# Side-chain edits at an antibody Fv interface with an integron-associated protein

The target was an integron-associated effector binding domain-containing protein from candidate-phyla bacteria, and the binder was an antibody Fv.

Target sequence: MKNIISGLFVRTTNENNKASEDLGNLWGEFIQKDLKSEFGENIVSPLVYVVYTNYENDFKKGDYDVYLGFKVKEKTSDFPSIFVEEEKFQIFEFDYNSVEDIAEAWKKIWAMTDLPRKYSFDLEEYDFENKKFKIYISLK

Starting Fv: VH: EVKLLESGGGLVQPGGSQKLSCAASGFTFSDYVMSWVRQAPGKGLEWIGEIYPDGKIKNYTPSLKDKFIISRDNAKNTLYLQMSKVRSEDTALYYCARLSWGENSYWGQGTTLTVSS VL: DIVMTQAAFSNPVTLGTSASISCRSSKSLADLGPYAGLYWYLQKPGQSPQLLIYQISNRASGVPDRFSSSGSGTDFTLRISRVEAEDVGVYYCAQKSPISLTFGGGTKLEIK

Co-folded model of the target and the binder:
């Protein structure tokens, strides 16, 4: 099955705390646009995805692309889309209680200096109904 | 340096209309969500609402939704608050604010609206 | 609609001692939607509000480390170690989500 994520897009950076502003605004747009209704039967799953890709460098420096949306059967012409290629992923699972949990999850991953990150695709997968999320880290 | 300057306050009769302005400088205004917050004399802070960068997405405190209209002109770096059918309880100091998701928050000095009966 | 509840006054504190200010949300932050967080603001007498804490426990730019905040779910606490005269003012908690923001009623910090 294809791994197409369609929704909203921003290019941002972790430098100077820019990403916290850009991601907060992106989530605000996501909630308001009601993409679930827009995509309808094209949606594969109720889970919400954030895809990080096209890194200039690593998590410390450089710009990267962010997609926020749903997994869909086919590209939608009016919304940014990304094909997530088949990768070797390490998967981390967390409970979601607030935005602080997302930040803490990434701090744990960034502290894993021996993790052989590929920086091709990294994903967050949200199950808000069950208050859980996963982070997929692409590996060399 | 970020600056926010409100204007357009003053004395207004009950039932009237008023439009407040906020001139922004020191940042790329068109990249940010902007908010209006008010504070009645001797009272706490009350969020009125916000407007997203595209000028189309707006959120309001539900009780104020049909009474206040927030708008922006990104070419002029200006935030607006249109008020209609004002009442005495709308007497307050009105702040323009950039309420960040992150480590910074910026507030103007506010402009006072007085609704006399 | 969400309600953020604070006591109107803190217990008066002696300069150099610690103070705590409580905030309670009528709903858990997890139930307020994605990216919802808890914020603390200080309004000093005659001034505009200023951000102290963002996203539950992070200090805003320039805020001294004697300010800290913790909590989860519906219950949150701001702590001020070694209270100084400059800390006088009204402390507001707020929930912020992609679709709303709600301030608490504010807690006035009083010094003996």
């Amino acid at each position: 099955m294809k791994n197409i994520i369609s929704g909203l897009f921003v290019r941002t950076t972790n430098e100077n705390n820019k990403a916290s502003e850009d991601l907060g605004n992106l989530w605000g747009e996501f909630i308001q646009k009601d993409l679930k209704s827009e995509f309808g039967e094209n949606i594969v799953s109720p889970l919400v995805y954030v895809v990080y890709t096209n890194y200039e460098n690593d998590f410390k420096k450089g710009d990267y692309d962010v997609y926020l949306g749903f997994k869909v059967k086919e590209k939608t012409s009016d919304f940014p889309s990304i094909f997530v290629e088949e990768e070797k992923f390490q998967i981390f699972e967390f409970d979601y209680n607030s935005v602080e949990d997302i930040a803490e999850a990434w701090k744990k991953i960034w502290a894993m200096t021996d993790l052989p990150r590929k920086y091709s695709f990294d994903l967050e997968e949200y199950d808000f109904e069950n208050k859980k999320f996963k982070i997929y880290i692409s590996l060399k | 340096e970020v600056k926010l300057l409100e204007s357009g306050g003053g004395l207004v009769q009950p039932g009237g209309s008023q439009k407040l302005s906020c001139a922004a400088s020191g940042f790329t205004f068109s990249d940010y969500v902007m908010s209006w917050v008010r504070q009645a004399p001797g009272k706490g802070l009350e969020w009125i609402g916000e407007i997203y960068p595209d000028g189309k997405i707006k959120n309001y405190t539900p009780s104020l939704k049909d009474k206040f209209i927030i708008s922006r002109d990104n070419a002029k770096n200006t935030l607006y608050l249109q008020m209609s059918k004002v009442r005495s309880e709308d007497t307050a100091l009105y702040y323009c604010a950039r309420l960040s998701w992150g480590e910074n928050s910026y507030w103007g000095q506010g402009t006072t609206l007085t609704v006399s009966s | 609609d969400i309600v953020m509840t604070q006591a109107a006054f803190s217990n008066p504190v002696t300069l150099g001692t610690s103070a705590s200010i409580s905030c309670r949300s009528s709903k858990s932050l997890a139930d307020l939607g994605p990216y919802a967080g808890l914020y603390w603001y200080l309004q000093k007498p005659g001034q505009s509000p200023q951000l102290l804490i963002y996203q539950i426990s992070n200090r805003a730019s320039g805020v001294p480390d004697r300010f800290s905040s913790s909590g989860s779910g519906t219950d949150f606490t701001l702590r001020i170690s070694r209270v100084e005269a400059e800390d006088v003012g009204v402390y507001y908690c707020a929930q912020k989500s992609p679709i709303s923001l709600t301030f608490g009623g504010g807690t006035k910090l009083e010094i003996k």

The site comprised a helical face from Ser20 to Gln32, neighbouring Asn17, a loop-to-helix segment from Tyr96 to Ile102, and Tyr126, Phe128 and Lys131. Target residues carry no prefix, whereas H: and L: mark the binder's heavy and light chains, each numbered sequentially. All structures were modelled, so every binding effect is a prediction rather than a measurement. Each step edited the reference, meaning the best design so far.

## CDR-L1 and the heavy-chain loops

Step 1. As a variant of the starting Fv, H:Asn59Thr with L:Asp31Tyr and L:Ala36Ile was predicted to be a much weaker binder. It could not be placed reliably. H:Asn59 had hydrogen-bonded to Gln32, L:Asp31 had formed a salt bridge with Lys131, and L:Ala36 had paired backbones with Val99. Lost charge pairing or crowding by isoleucine may have contributed.

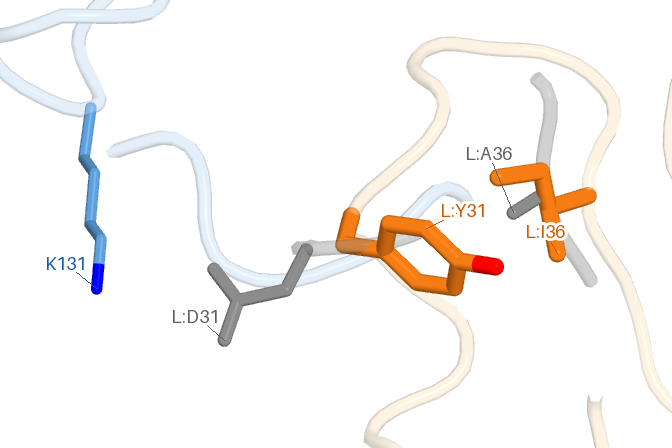
L:Asp31Tyr and L:Ala36Ile are shown with Lys131, with old side chains gray, new ones orange and target residues blue. Each close-up shows one of several predicted models, with close polar atoms joined by dashes; the description keeps to bonds found in a majority of the models.

Step 2. H:Val33Leu and H:Ile57Leu gave a likely better binder, which became the reference. Position 33 still only grazed Asn25, and position 57 still lay against Glu29 and Gln32. Elsewhere, L:Pro98 and L:Ile99 gained contacts with Gln32, while L:Ala36 lost its backbone bond to Val99. The edited residues' own contacts did not explain the gain.

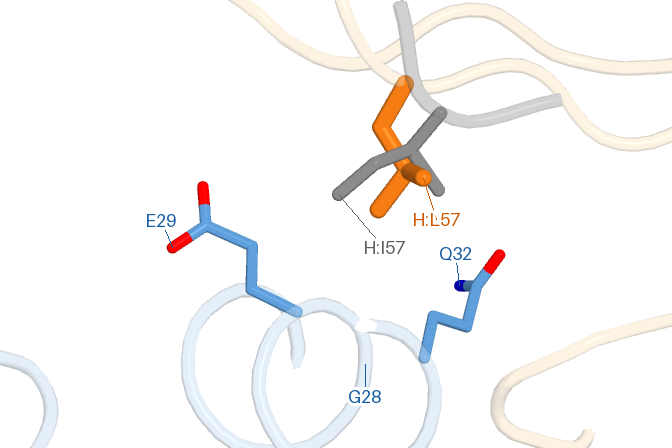
H:Ile57Leu is shown with Gly28, Glu29 and Gln32.

Step 3. With L:Leu29Ser and L:Ala30Ser engineered in, the target was expected to find the Fv a tighter partner, and both were retained. L:Leu29 had lacked a steady contact, whereas serine hydrogen-bonded to the Asn97 backbone. L:Ala30 had rested against Asn97; its replacement also paired backbones with that residue and hydrogen-bonded to Lys131. Small hydroxyl-bearing side chains apparently suited this polar edge.

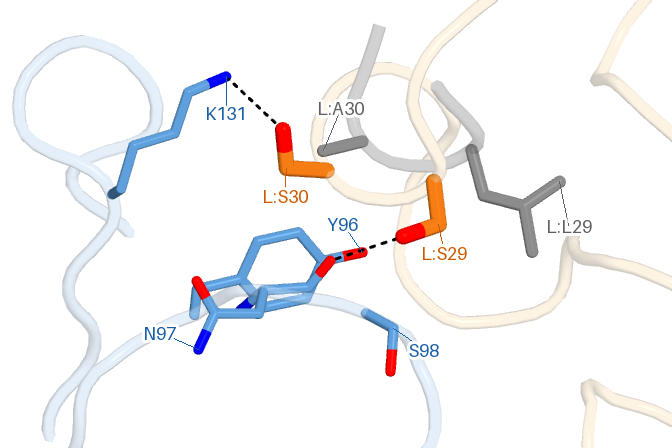
L:Ala30Ser and L:Leu29Ser are shown with Tyr96, Asn97, Ser98 and Lys131.

Step 4. For the variant combining H:Trp101Phe, L:Ala36Ser and L:Ser97Thr, predicted binding strength grew, making it the reference. Tryptophan had covered Glu21, Gly24 and Asn25 and hydrogen-bonded to Asn25, while phenylalanine kept only Gly24. L:Ser36 scarcely reached Val99, and L:Thr97 made no steady contact. New contacts of L:Pro98 with Trp27 and L:Ile99 with Gly28 suggested better seating, although no single edit could be credited.

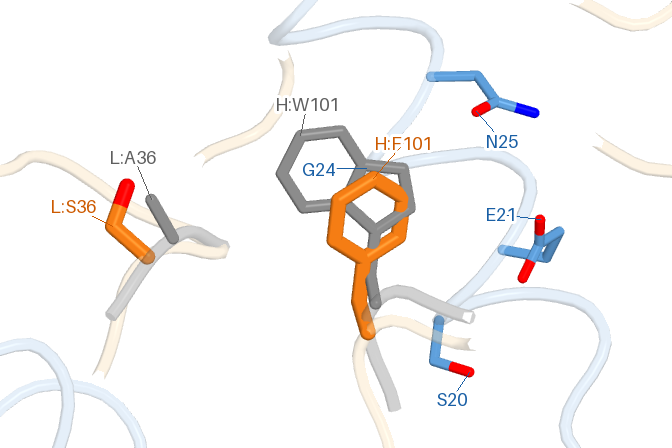
H:Trp101Phe and L:Ala36Ser are shown with Ser20, Glu21, Gly24 and Asn25.

Step 5. The H:Phe101Trp and L:Gly33Asn variant was judged an impaired binder in the model and was dropped. Tryptophan added Ser20 to the Gly24 contact. L:Asn33 met Ile31 but lacked glycine's backbone hydrogen bond to Tyr96, and L:Ser29 lost its bond to Asn97. Disturbed CDR-L1 hydrogen bonding may have outweighed the extra packing.

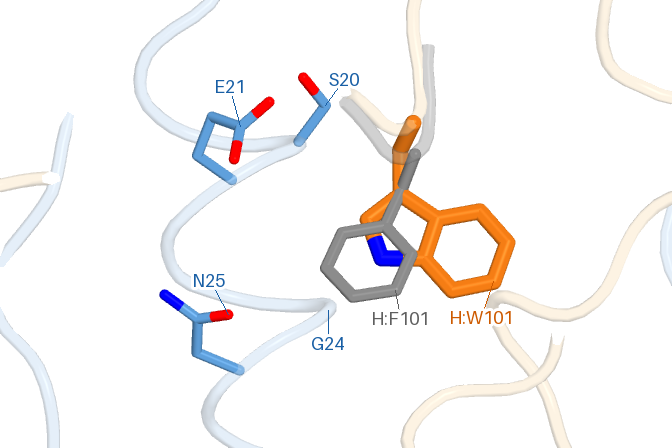
H:Phe101Trp is shown with Ser20, Glu21, Gly24 and Asn25.

## The light-chain loops and CDR-H2

Step 6. Relative to the reference, H:Asp31Trp with L:Ile56Leu and L:Pro98Val was computed to bind far more weakly. Position 31 lost its marginal contact with Glu21, while L:Leu56 stayed against Glu100. L:Val98 kept proline's contacts with Trp27 and Ile31 and added Gly28, which L:Ile99 lost. These modest changes did not account for the decline, though proline's rigidity may have helped shape CDR-L3.

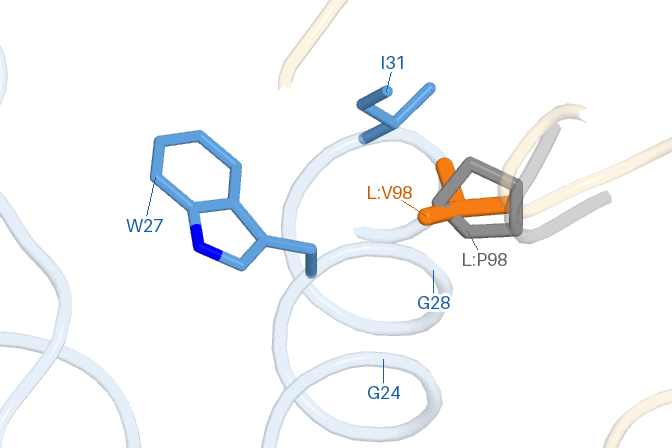
L:Pro98Val is shown with Gly24, Trp27, Gly28 and Ile31.

Step 7. L:Ser30Glu and L:Ser36Leu produced what was likely a far poorer binder, with no dependable binding geometry. L:Ser30 had engaged Asn97 and Lys131, and L:Ser36 had brushed Val99. Although glutamate could in principle pair with lysine, both replacements were larger and may have kept the loop from approaching closely.

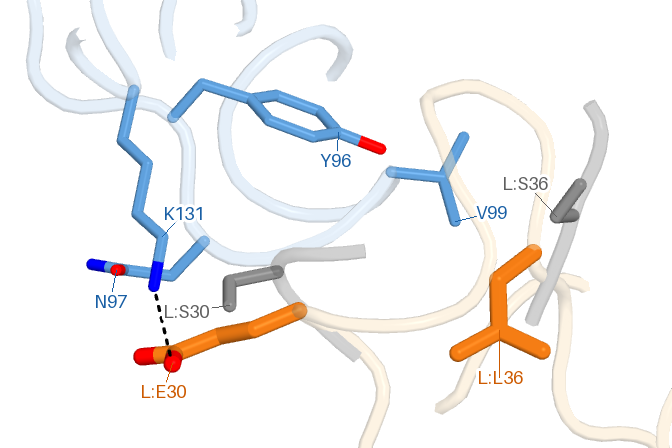
L:Ser30Glu and L:Ser36Leu are shown with Tyr96, Asn97, Val99 and Lys131.

Step 8. Introducing H:Lys56Ser and L:Gly33Ala was predicted to give the target a tighter partner, and this became the reference. Neither residue at heavy position 56 made steady contact. L:Ala33 exchanged glycine's backbone bond to Tyr96 for light contact with Ile31 and Tyr96, so losing that bond was not necessarily costly. The benefit was possibly indirect: H:Tyr52 gained hydrogen bonds to the Asn25 and Glu29 backbones, and H:Asn59 gained one to Gln32.

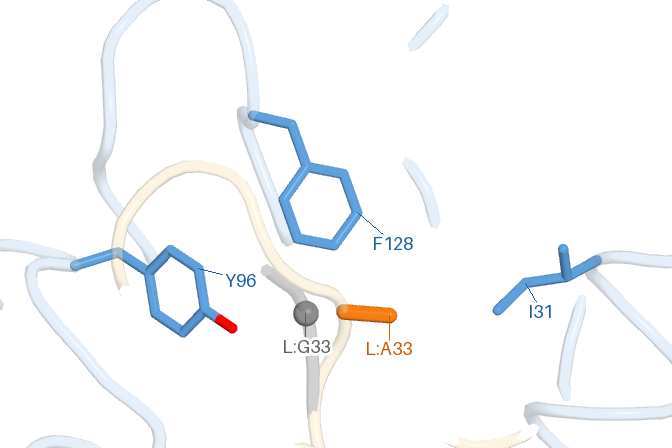
L:Gly33Ala is shown with Ile31, Tyr96 and Phe128.

Step 9. With H:Leu57Glu, L:Ser57Thr and L:Ile99Arg, modelled binding strength shrank, and the reference stood. L:Thr57 preserved the hydrogen bond to Glu100, and L:Arg99 kept the Gly28 and Ile31 contacts while adding Gln32. H:Glu57 hydrogen-bonded to Gln32 as H:Asn59 lost that bond. It also put a negative charge beside Glu29, where leucine had rested, making repulsion a plausible cause.

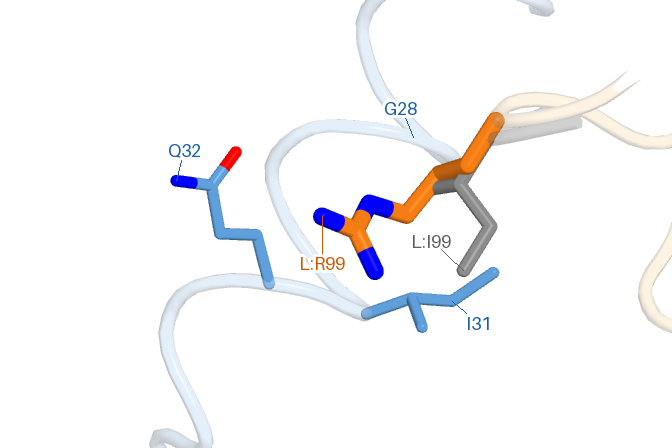
L:Ile99Arg is shown with Gly28, Ile31 and Gln32.

Step 10. The computed verdict on H:Leu99Phe, L:Pro98Thr and L:Ile99Met was a severely impaired binder. Like leucine, H:Phe99 only skimmed Glu21. L:Thr98 traded Ile31 for Gly28, and L:Met99 traded Gly28 for Gln32. H:Tyr52 and H:Asn59 lost their respective bonds to Asn25 and Gln32, suggesting a poorer fit along the helix.

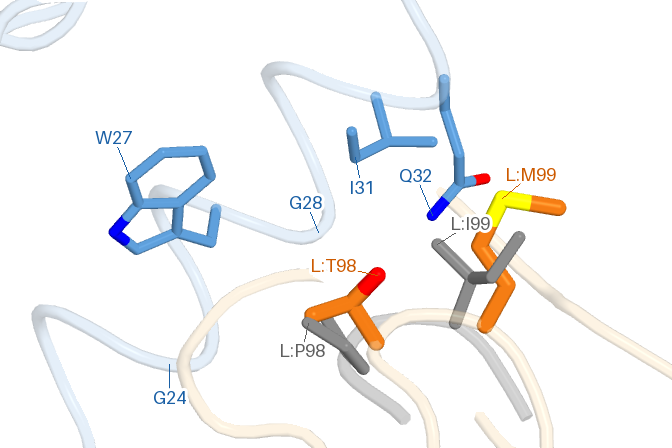
L:Pro98Thr and L:Ile99Met are shown with Gly24, Trp27, Gly28, Ile31 and Gln32.

## The Ser20–Gln32 face and its flanks

Step 11. As a variant of the reference, H:Phe101Lys with L:Tyr35Phe was predicted to be a much weaker binder. Its position on the target was uncertain. H:Phe101 had covered Glu21 and Gly24, and L:Tyr35 had nestled among Ser20, Leu23, Gly24 and Trp27. Either the charge placed over Gly24 or the missing tyrosine hydroxyl could have been responsible.

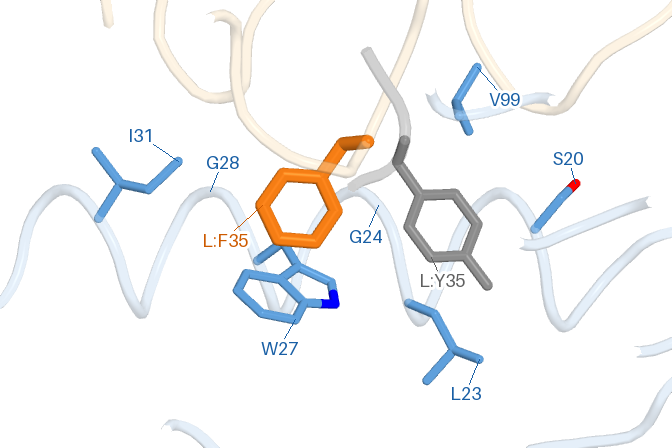
L:Tyr35Phe, laid onto the earlier design's pose, is shown with Ser20, Leu23, Gly24, Trp27, Gly28, Ile31 and Val99.

Step 12. H:Phe101Leu and L:Ile56His left the binder likely on par with the reference, which was kept. Leucine preserved the backbone hydrogen bond to Glu21 but not phenylalanine's packing against Glu21 and Gly24. Histidine, like isoleucine, touched Glu100, although L:Ser57 lost its bond there. An aromatic ring at heavy position 101 therefore appeared dispensable.

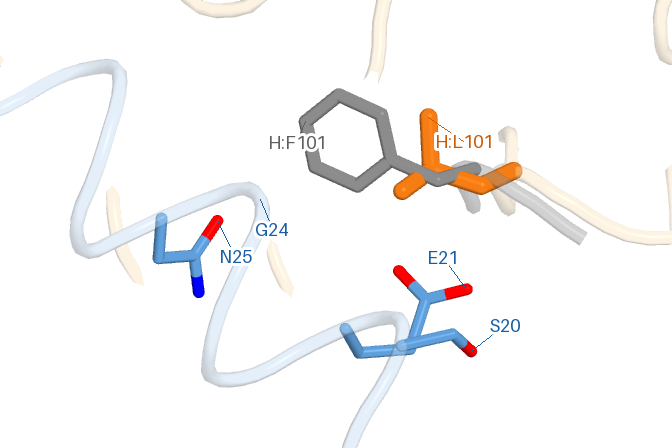
H:Phe101Leu is shown with Ser20, Glu21, Gly24 and Asn25.

Step 13. Given H:Leu57Trp and L:Ser57Gly, the target was expected to find the Fv a looser partner. Tryptophan extended leucine's Glu29 contact to Gln32 and Lys33, but H:Asn59 lost its bond to Gln32. Glycine, lacking a hydroxyl, gave up the bond to Glu100. The broader contact apparently did not compensate.

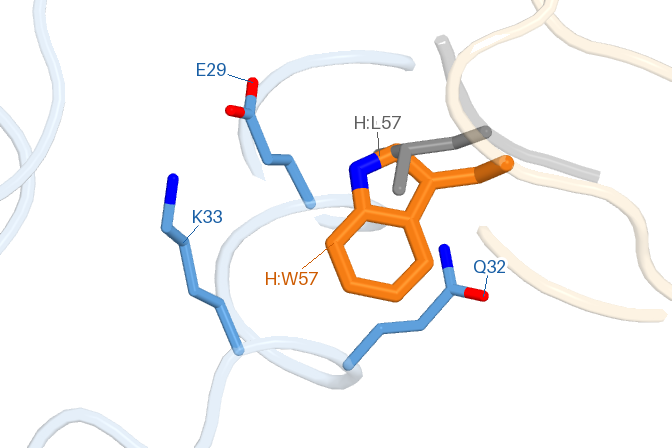
H:Leu57Trp is shown with Glu29, Gln32 and Lys33.

Step 14. For H:Phe101Trp with H:Gly102Met and L:Asp31Arg, predicted binding strength fell sharply. The Fv shifted, and both heavy positions lost their backbone bonds to Glu21. Tryptophan only grazed the helix, while methionine met Ser20. L:Arg31 lost the salt bridge and merely brushed Phe128 and Lys131. Charge reversal and added CDR-H3 bulk were both plausible causes.

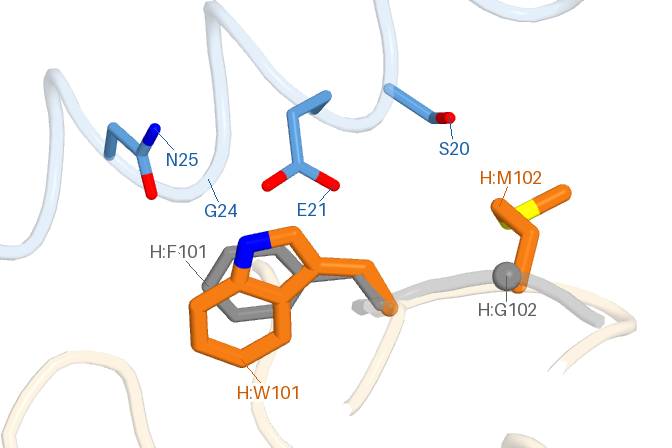
H:Phe101Trp and H:Gly102Met are shown with Ser20, Glu21, Gly24 and Asn25.

Step 15. The L:Ser29Arg, L:Tyr35Asp and L:Ser36Gln variant was modelled as a greatly impaired binder, without a credible docked arrangement. L:Ser29 had engaged Asn97 and Ser98, and L:Ser36 had lain just within reach of Val99. Both grew considerably, while aspartate replaced the ring beside Leu23 and Trp27 with a charge, probably a poor match for those nonpolar neighbours.

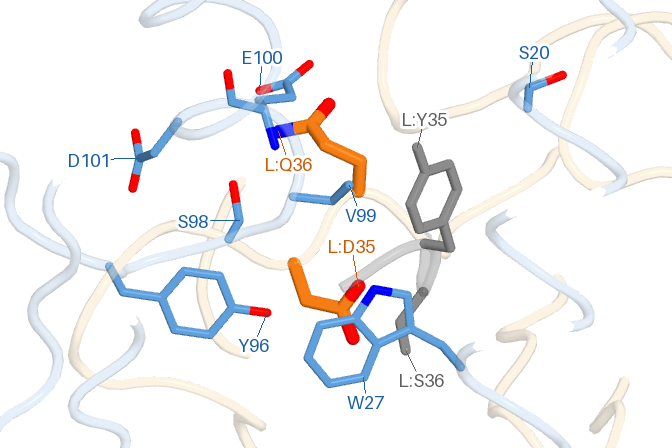
L:Tyr35Asp and L:Ser36Gln, laid onto the earlier design's pose, are shown with Ser20, Trp27, Tyr96, Ser98, Val99, Glu100 and Asp101.

Step 16. Compared with the reference, L:Ser29Thr with L:Pro98Tyr was computed to be a far weaker binder. Threonine lost the Asn97 hydrogen bond and retained only slight contact with Ser98. Tyrosine kept Trp27 and Ile31, adding Gly28 and a backbone bond to Gln32. However, H:Tyr52 lost both bonds to the target backbone, suggesting that the larger ring unsettled neighbouring contacts.

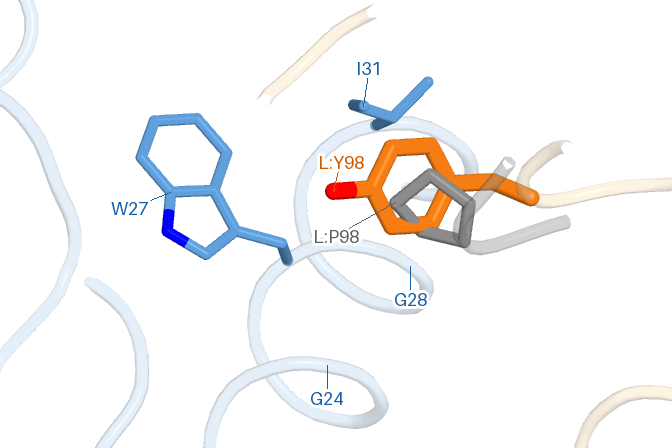
L:Pro98Tyr is shown with Gly24, Trp27, Gly28 and Ile31.

Step 17. H:Tyr52Glu and L:Tyr35Phe yielded a probably much poorer binder, for which no reliable complex emerged. Glutamate removed the tyrosine that had bonded to the Asn25 and Glu29 backbones and introduced a charge near acidic Glu29. Phenylalanine again removed the hydroxyl from the ring lying among Ser20, Leu23, Gly24 and Trp27, but its separate effect remained unknown.

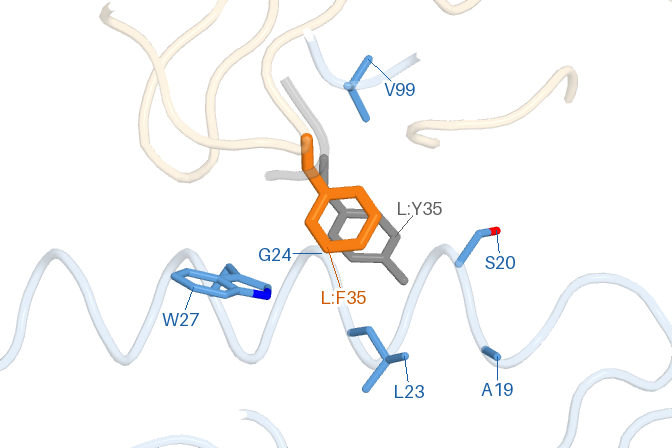
L:Tyr35Phe, laid onto the earlier design's pose, is shown with Ala19, Ser20, Leu23, Gly24, Trp27 and Val99.

## The interface as a whole

The best design was that of step 8, which had a confidently modelled interface and was predicted to bind far better than the starting Fv. It carried H:Val33Leu, H:Lys56Ser, H:Ile57Leu, H:Trp101Phe, L:Leu29Ser, L:Ala30Ser, L:Gly33Ala, L:Ala36Ser and L:Ser97Thr.

Final Fv: VH: EVKLLESGGGLVQPGGSQKLSCAASGFTFSDYLMSWVRQAPGKGLEWIGEIYPDGSLKNYTPSLKDKFIISRDNAKNTLYLQMSKVRSEDTALYYCARLSFGENSYWGQGTTLTVSS VL: DIVMTQAAFSNPVTLGTSASISCRSSKSSSDLAPYSGLYWYLQKPGQSPQLLIYQISNRASGVPDRFSSSGSGTDFTLRISRVEAEDVGVYYCAQKTPISLTFGGGTKLEIK

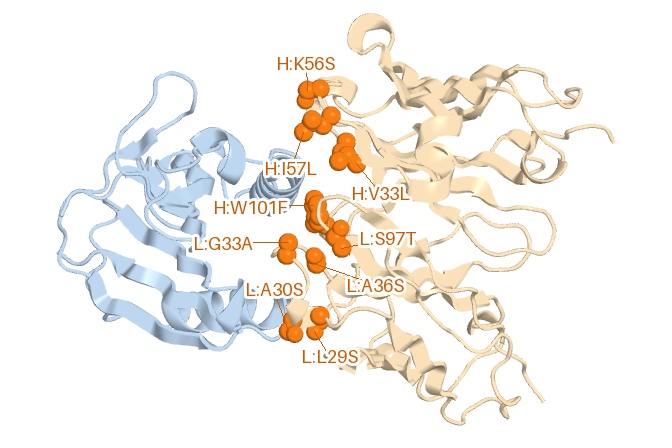
The final complex is shown with the target pale blue, the binder pale orange and side chains differing from the start as orange spheres.

Because edits always came in groups, preferences at single positions remained inferences. At the polar edge, the predictions favored L:Ser29 and L:Ser30 beside Asn97, acidic L:Asp31 opposite Lys131, and small residues at light positions 33 and 36. Around Trp27 and Ile31, they favored retaining the nonpolar packing of L:Pro34, L:Tyr35, L:Pro98 and L:Ile99. The favored heavy chain offered hydrogen bonds from H:Tyr52 and H:Asn59, neutral H:Leu57 against Glu29, and phenylalanine or leucine at position 101, followed by glycine, beside Glu21.

The predictions disfavored variants that replaced L:Asp31, L:Tyr35 or L:Pro98, put a bulky residue at light position 36, or brought negative charge near Glu29. Larger side chains often added contacts without improving predicted binding, so close fit and preserved hydrogen bonding appeared to matter more than bulk.